# Mutating a minibinder against an IS110-family transposase

The target is a Lactobacillales transposase of the IS111A/IS1328/IS1533 and IS116/IS110/IS902 group, and the sequence may represent just one domain.

Target sequence: MTEPVNVIYTSCAGLDVHQATVVACLLHGKLTSTRPKKELKTFETTQKGLSQLAEWLTGFDCQAVAMESTGGYWQPIWHVLEDRFPLILTNPQRIKGITGHKTDKIDARWIAGLLRVDLILASFIPSESIRELRDLMRTRKHLVADRNRKKNRVQKILQTAGIKLTTCIADIFGKSGRALLDMLVNGEVLTPATVEKVVFTSLKRKVPLIVEALNFTSIFNK

Starting minibinder, 94 residues: SSEEEEENFKEAIELIREFLEKLRKGAFATPEETDEGLDKLVDELKRRGIPITAELYFYLFFIDLFIWDLKKEPDESEEERQRRIEEFVDNFFN

The predicted pose of the binder on its target:
């Protein structure tokens, strides 16, 4: 819209992931800066190379990392970084729709630029509905006495957004359901691999249905 | 304020067009001079009180990335560099 852009990170990175290498672009600078400083470096996807990536990001006080979910090459990187940085997994097709410019190639630099201004998350999810969901999920973790009231509000938000998770999972507030809701709120692109990792064995056969229920962009336009 | 927002955006686009024409005409001898030119553009937007909207942010970011790409090829011929510049300018708003 016409509102000023909201820079939310003083340091953040986008990763362009390949089979044997990852290209990392880090943007850093004051929240008021229109032109952040830019760093670009390539690392091998070996354990040593990914440790070097993690240390490089730490050296710039990196606050968040985003990468594309295409092909399973992101998974080793996810495992190394997930406990050290907030991670966002994104779909490159959604990124192309956001910019509106003629860029046929989405790379680490574009991902970092979108992440810096919170457009990766905002463009995939109606902001009002997801803000409310995020607030309710945080409040639920801290307010046990209001549990059932918060559950009903969460289910209504999901229904209004067209997310039919209850068709796949009987208790969306169980451990598996909460993990999936946290992934959704954080703007993570859900894949069969990431969903399978967080759900109980009894739900593994439903993983394709769960992924479809959470990843349809038309669901969020309702 | 909708009229003010339209005027601000129009004014910002004209400043960007002026920068792009300087780029096309070789007003910047080096990528470093081009970088300084973009800094001046951002400073002028701020001086005029023009807010950096999401669309303007990405126009400026796109220029920033192009300058970075020019720096990657310090040994390319001037003819090749000029062709890349003209393609960038010609397609910038498309």
């Amino acid at each position: 819209m016409t509102e000023p852009v909201n820079v939310i990170y003083t340091s953040c990175a986008g990763l362009d992931v390949h089979q044997a290498t990852v290209v990392a672009c880090l943007l850093h600078g004051k929240l008021t800066s229109t032109r952040p400083k830019k760093e670009l470096k390539t690392f091998e996807t070996t354990q040593k190379g990914l440790s070097q990536l993690a240390e490089w990001l730490t050296g710039f006080d990196c606050q968040a990392v985003a990468m594309e979910s295409t092909g399973g090459y992101w998974q080793p990187i996810w495992h190394v970084l997930e406990d050290r940085f907030p991670l966002i997994l994104t779909n490159p097709q959604r990124i192309k729709g956001i910019t509106g410019h003629k860029t046929d190639k989405i790379d680490a630099r574009w991902i970092a630029g979108l992440l810096r201004v919170d457009l990766i998350l905002a463009s995939f999810i109606p902001s009002e509905s997801i803000r409310e969901l995020r607030d309710l999920m945080r409040t639920r973790k801290h307010l046990v006495a209001d549990r059932n009231r918060k559950k009903n509000r969460v289910q209504k938000i999901l229904q209004t957004a067209g997310i039919k998770l209850t068709t796949c999972i009987a208790d969306i507030f169980g451990k598996s359901g909460r993990a999936l809701l946290d992934m959704l709120v954080n703007g993570e692109v859900l894949t069969p691999a990431t969903v399978e990792k967080v759900v109980f064995t009894s739900l593994k056969r439903k993983v394709p249905l769960i992924v479809e229920a959470l990843n349809f962009t038309s669901i969020f336009n309702k | 304020s909708s009229e003010e927002e339209e005027e601000n955006f129009k004014e910002a686009i004209e400043l960007i067009r002026e920068f792009l024409e300087k780029l096309r005409k070789g007003a910047f001898a080096t990528p470093e001079e081009t970088d300084e030119g973009l800094d001046k553009l951002v400073d002028e937007l701020k001086r005029r009180g023009i807010p950096i909207t999401a669309e303007l942010y990405f126009y400026l970011f796109f220029i920033d990335l192009f300058i970075w790409d020019l720096k990657k090829e310090p040994d390319e011929s001037e003819e090749e560099r000029q062709r890349r510049i003209e393609e960038f300018v010609d397609n910038f708003f498309n």

The site centres on a target helix carrying R109, W110, G113, L114 and V117. Beside it lie strand residues C25, L27, K38, E39 and L40, a loop bearing T34, R35 and P36, and the N-terminal stretch from M1 to V5. Together they form a hydrophobic patch with positive charges around it.

The binder lays helix 3 across this patch, while helix 2 meets target R35 and the loop between the two helices follows the target's N-terminus. Every complex here is a computed model, and every binding outcome is a prediction drawn from those models, not a measurement. Each variant is compared with its parent, the best design up to that point.

## W68->Y/F92->I

W68->Y/F92->I is predicted to bind worse than the starting design. On helix 3, the binder's W68 spans target C25, K38, L40 and R109, whereas tyrosine reaches only K38. Position 92 on helix 4 goes from no steady contact to just grazing target K102. The smaller ring at 68 is the likelier cause, though the two mutations are not separated.

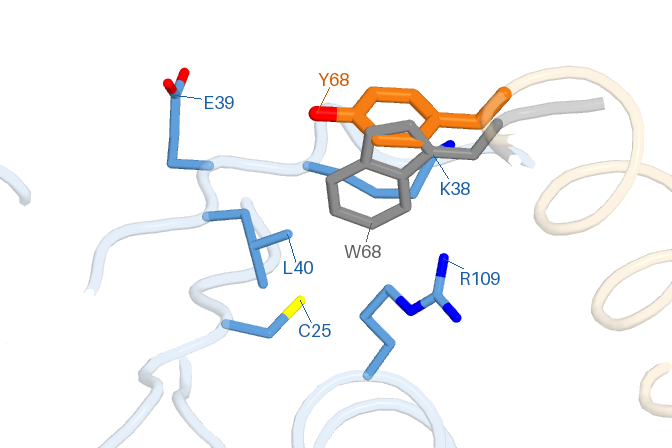
W68->Y, with the old side chain gray, the new one orange, and target C25, K38, E39, L40 and R109 blue. Throughout, dashed lines are the polar contacts of just the one model drawn; a bond that most other predictions lack is treated as absent in the text.

## D35->N/D69->E

With D35->N/D69->E, predicted binding is reduced. Asparagine at 35, on helix 2, keeps the backbone hydrogen bond to target R35 but replaces the salt bridge with a hydrogen bond. Glutamate at 69, on helix 3, still pairs with target R109, so the lost charge at 35 is the more plausible cost.

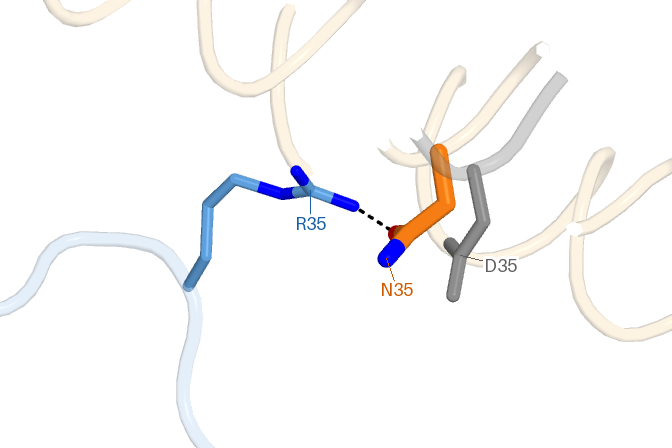
D35->N beside target R35.

## F62->L/W68->Y

The helix 3 pair F62->L/W68->Y is predicted to be harmful. Leucine rests against target W110, as phenylalanine does, but tyrosine retains only target L40 from the tryptophan's broad footprint. That shrinkage may well outweigh a new contact between binder F58 and target I98.

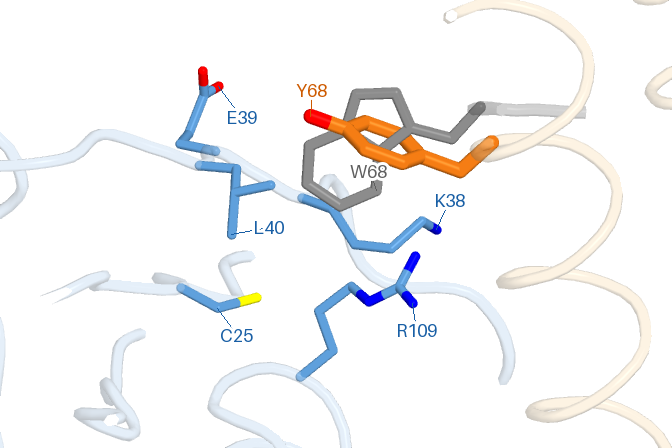
W68->Y among target C25, K38, E39, L40 and R109.

## A54->W/D64->W

A54->W/D64->W is predicted to be severely damaging. In the parent's helix 3, A54 lies just within reach of target E3, V5 and L119, and D64 forms salt bridges with target R35 and K38. The variant cannot be placed reliably on the target, so crowding and lost charge pairing remain guesses.

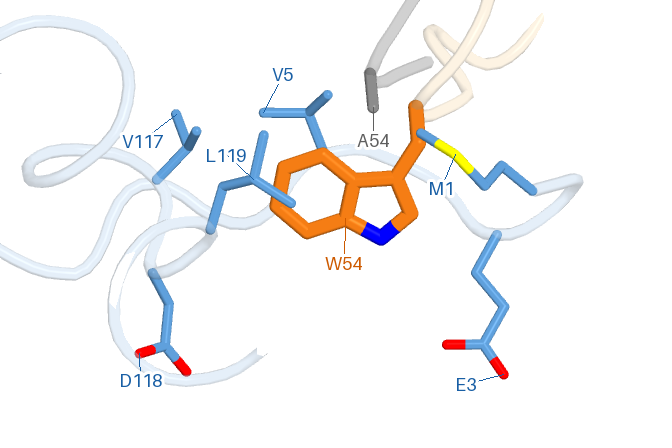
A54->W near target M1, E3, V5, V117, D118 and L119.

## E5->A/F62->A

E5->A/F62->A is predicted to bind far better and becomes the parent. Both alanines keep their predecessors' partners: target T2 for position 5 on helix 1, and target W110 for position 62. The neighbours change more. Binder Y57 gains target T34 and G113, while F58 leaves target G113 and V117 and picks up I98. Removing bulk at 62 may let helix 3 settle differently, but neither mutation can be credited alone.

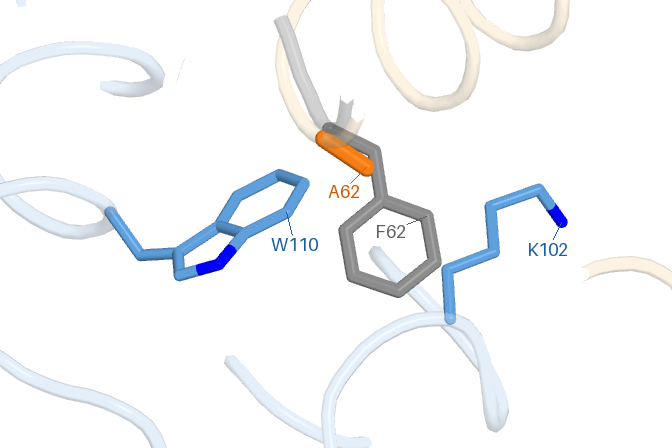
F62->A beside target K102 and W110.

## D35->Q/F58->W

Predicted binding is reduced by D35->Q/F58->W. The tryptophan on helix 3 keeps target I98, W110 and L114, and trades T99, K102 and L119 for I95, I106 and a hydrogen bond to H101. Glutamine merely leans on target R35, without the salt bridge or backbone hydrogen bond, and binder D64 also loses its bridge to that arginine. These polar losses may exceed anything the larger ring offers.

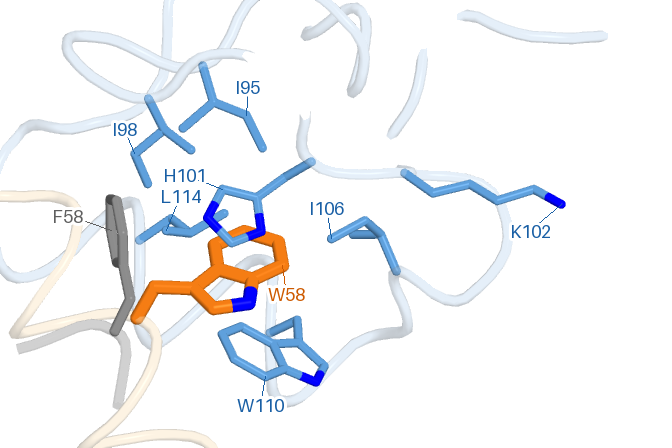
F58->W with target I95, I98, H101, K102, I106, W110 and L114.

## E55->V/A62->T

E55->V/A62->T is predicted to bind far worse. The parent's E55 only brushes target M1 and K102, and its A62 sits against target W110. No dependable model of the variant complex emerges, so contacts cannot explain the result. Both new residues are beta-branched, which could unsettle helix 3.

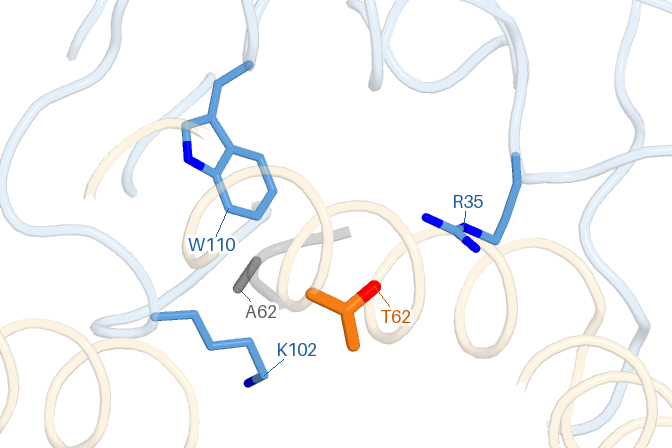
A62->T overlaid on the parent's pose, with target R35, K102 and W110.

## L38->W/D64->L

L38->W/D64->L is predicted to be tolerated, with no clear gain, so the parent stays. Leucine at 64 gives up the salt bridges to target R35 and K38 and lies against R35 instead. On helix 2, tryptophan at 38 keeps target R35 and adds T34. Extra nonpolar contact may compensate for the missing charge.

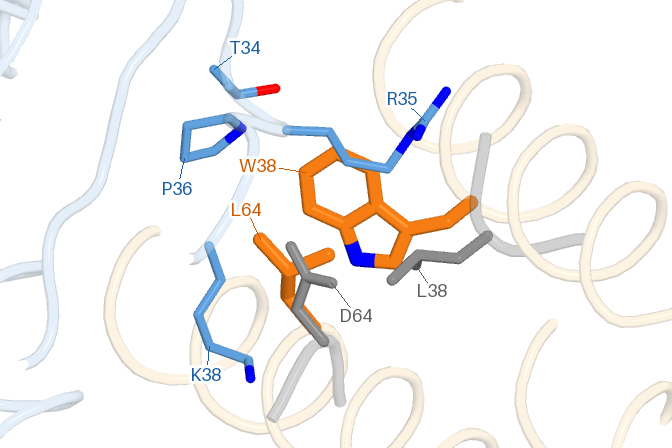
L38->W and D64->L around target T34, R35, P36 and K38.

## D35->V/W68->Y

For D35->V/W68->Y, predicted binding is sharply reduced. Valine loses the aspartate's polar bonds and hardly reaches target R35. Tyrosine holds target K38 but lets go of C25, E39, L40 and R109. Weakening both attachment points at once probably explains the size of the drop.

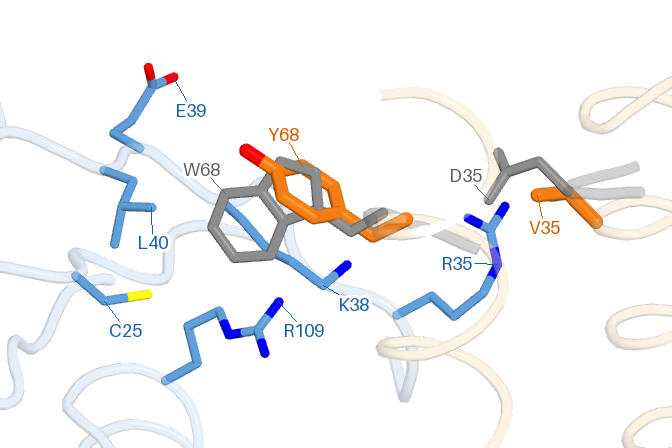
D35->V and W68->Y with target C25, R35, K38, E39, L40 and R109.

## Y57->F/F61->W

Y57->F/F61->W is predicted to be advantageous, and both helix 3 mutations are carried forward. Phenylalanine at 57 stays on target T34, G113 and V117, losing V5 and the hydrogen bond to the G113 backbone. Tryptophan at 61 keeps target L27, W110 and G113, extends to P36 and K38, and hydrogen-bonds to the R109 backbone. An indole offers both a wider face and an NH donor, making it the likelier source of the gain, although it is not tested alone.

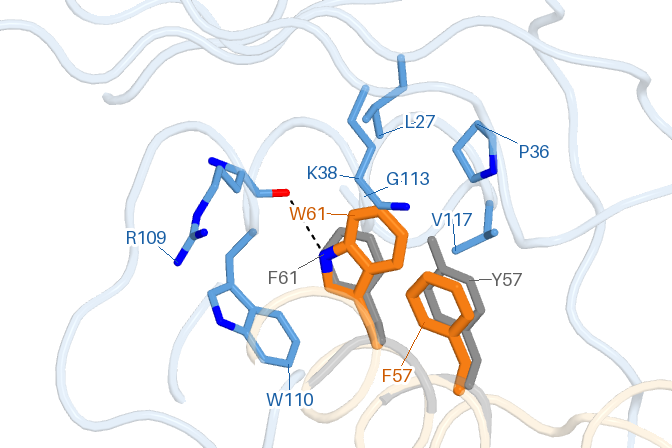
Y57->F and F61->W with target L27, P36, K38, R109, W110, G113 and V117.

## F57->W/W68->Y

F57->W/W68->Y leaves predicted binding essentially unchanged and is not kept. Tryptophan at 57 leaves target T34 but adds V5, W110, L114 and L119 to G113 and V117. Tyrosine at 68 retains just target K38 and L40. A gain at one end of helix 3 plausibly offsets a loss at the other.

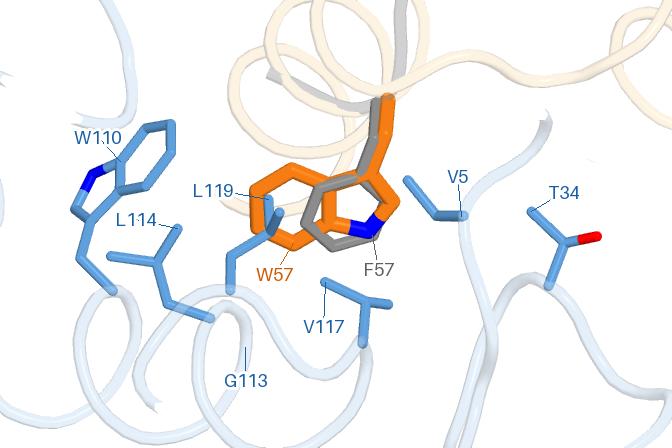
F57->W among target V5, T34, W110, G113, L114, V117 and L119.

## F57->L/D64->S

F57->L/D64->S is predicted to be very harmful. Leucine keeps target T34 and V117 but misses G113, whose lack of a side chain may suit a flat ring. Serine offers a hydrogen bond to target R35 in place of the salt bridges to R35 and K38. The backbone hydrogen bond between binder I52 and target V5 also disappears, suggesting that the disturbance spreads to the loop.

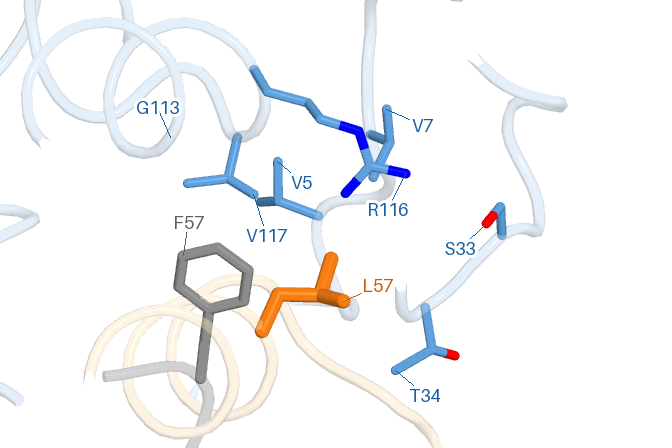
F57->L with target V5, T34, G113, R116 and V117.

## D35->Y/D39->W

The helix 2 variant D35->Y/D39->W is predicted to bind worse. Both aspartates form salt bridges with target R35 in the parent. Tyrosine instead hydrogen-bonds to target K38, tryptophan lies against R35, and binder D64 loses its own bridge to R35. Aromatic contact seems a poor substitute for the acidic cluster around this arginine.

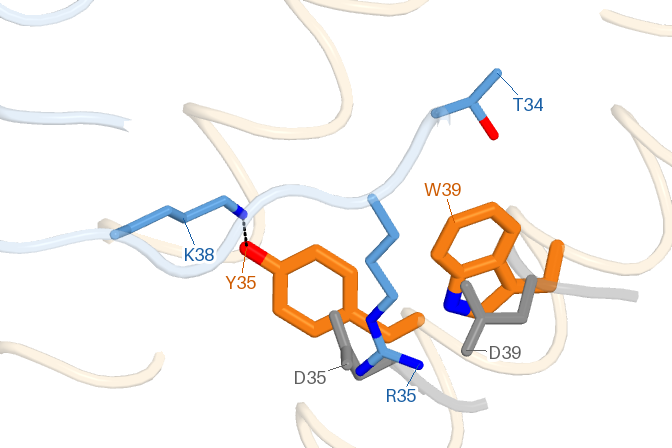
D35->Y and D39->W near target T34, R35 and K38.

## D35->S/L65->A

D35->S/L65->A is predicted to be damaging. Serine preserves hydrogen bonding to target R35 but carries no charge. On helix 3, alanine at 65 makes a backbone hydrogen bond to target R109 but loses leucine's packing against R109 and W110. Binder W68 also slips away from target C25 and E39. Either mutation could be responsible.

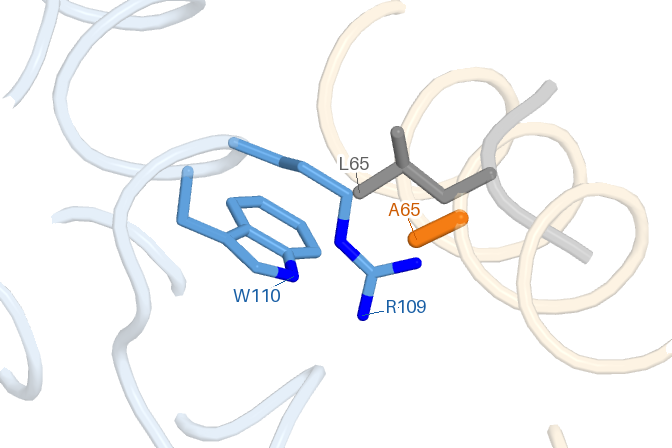
L65->A beside target R109 and W110.

## F57->Y/D64->A

With F57->Y/D64->A, predicted binding is greatly reduced. The parent's F57 covers target T34, G113 and V117 and its D64 pairs with target R35 and K38, but the variant's placement is too uncertain for a comparison. Earlier parents accommodate tyrosine at 57, albeit without W61. Suspicion therefore leans toward alanine at 64, which has neither aspartate's charge nor leucine's bulk.

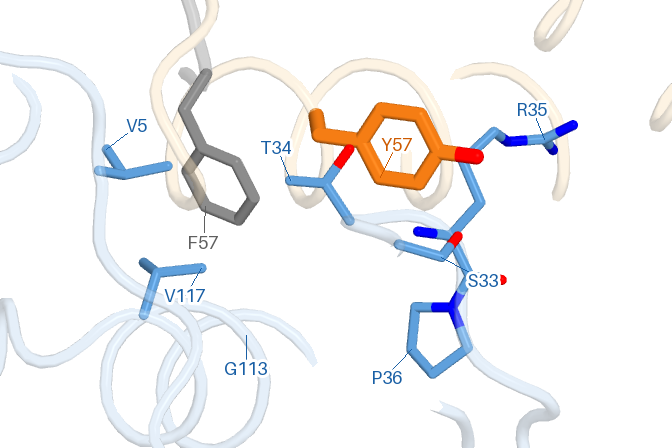
F57->Y superposed on the parent's pose, with target V5, T34, R35, G113 and V117.

## W61->H/W68->Y

W61->H/W68->Y is predicted to bind much worse. Histidine keeps target W110 and the hydrogen bond to the R109 backbone, yet loses L27, P36, K38 and G113. Tyrosine at 68 touches only target K38. The hydrogen bond apparently cannot make up for shrinking both rings.

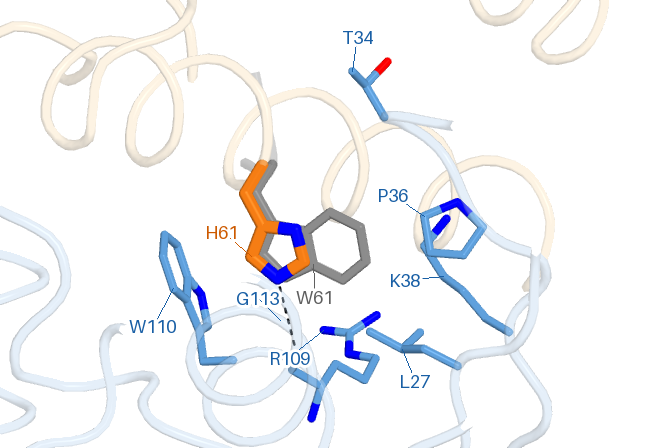
W61->H with target L27, T34, P36, K38, R109, W110 and G113.

## L38->D/T53->Y

L38->D/T53->Y is predicted to be strongly damaging. Aspartate turns leucine's nonpolar contact with target R35 into a salt bridge. In the binder's loop, however, T53 rests on target M1 and T2, while tyrosine only skims the stretch from M1 to V5. The binder also shifts on the target, perhaps because the loop fits poorly or because helix 2 needs a hydrophobic residue at 38.

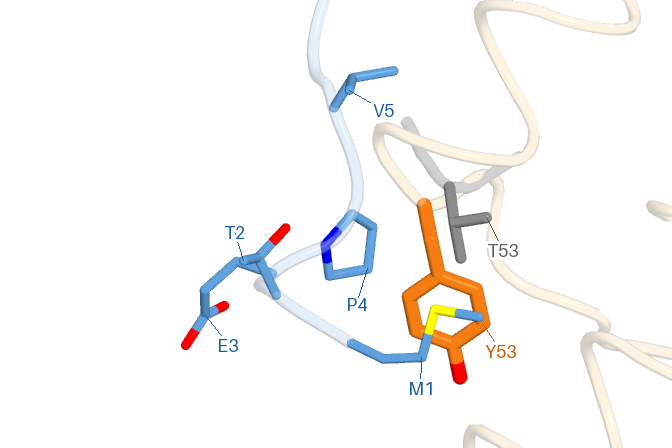
T53->Y along target M1, T2, E3, P4 and V5.

## The final design and what the target favors

The best design carries E5->A/Y57->F/F61->W/F62->A. It is predicted to bind far better than the start, and its interface is modelled with confidence.

Final sequence: SSEEAEENFKEAIELIREFLEKLRKGAFATPEETDEGLDKLVDELKRRGIPITAELFFYLWAIDLFIWDLKKEPDESEEERQRRIEEFVDNFFN

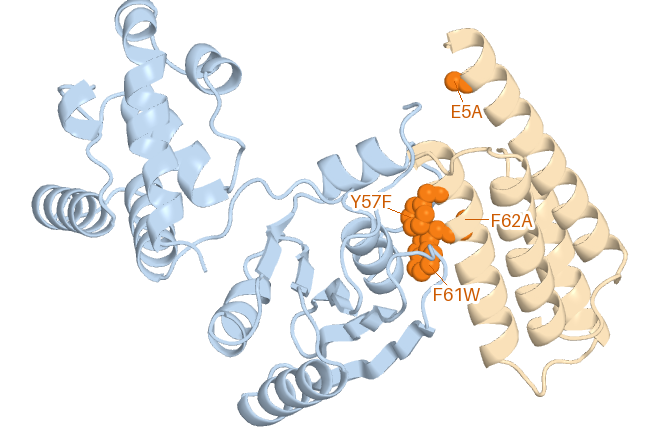
The whole final complex, with the target pale blue, the binder pale orange, and side chains that differ from the start as orange spheres.

The predictions favor a binder helix with broad aromatic side chains: phenylalanine or perhaps tryptophan at 57 over target G113 and V117, F58 against target I98 and L114, W61 between the target's helix and strands, and W68 across target C25, K38 and L40. Next to target W110, they favor a small alanine at 62 together with leucine at 65.

Around this core, the favored binder offers acids to the target's bases: D35 and D39 to R35, D64 to R35 and K38, and D69 to R109. Every variant that replaces D35 is predicted to bind worse, though always with a second mutation. Losing D64 is tolerated only when leucine replaces it alongside tryptophan at 38. The binder's loop completes the interface, with I52 pairing backbone to backbone with target V5.

Because all mutations come in pairs, the warnings are inferences. The predictions argue against bulky rings at binder positions 53 and 54, beta-branched residues at 55 and 62 together, small neutral residues at 64, and any trimming of the tryptophans or the acidic cluster without compensating contact.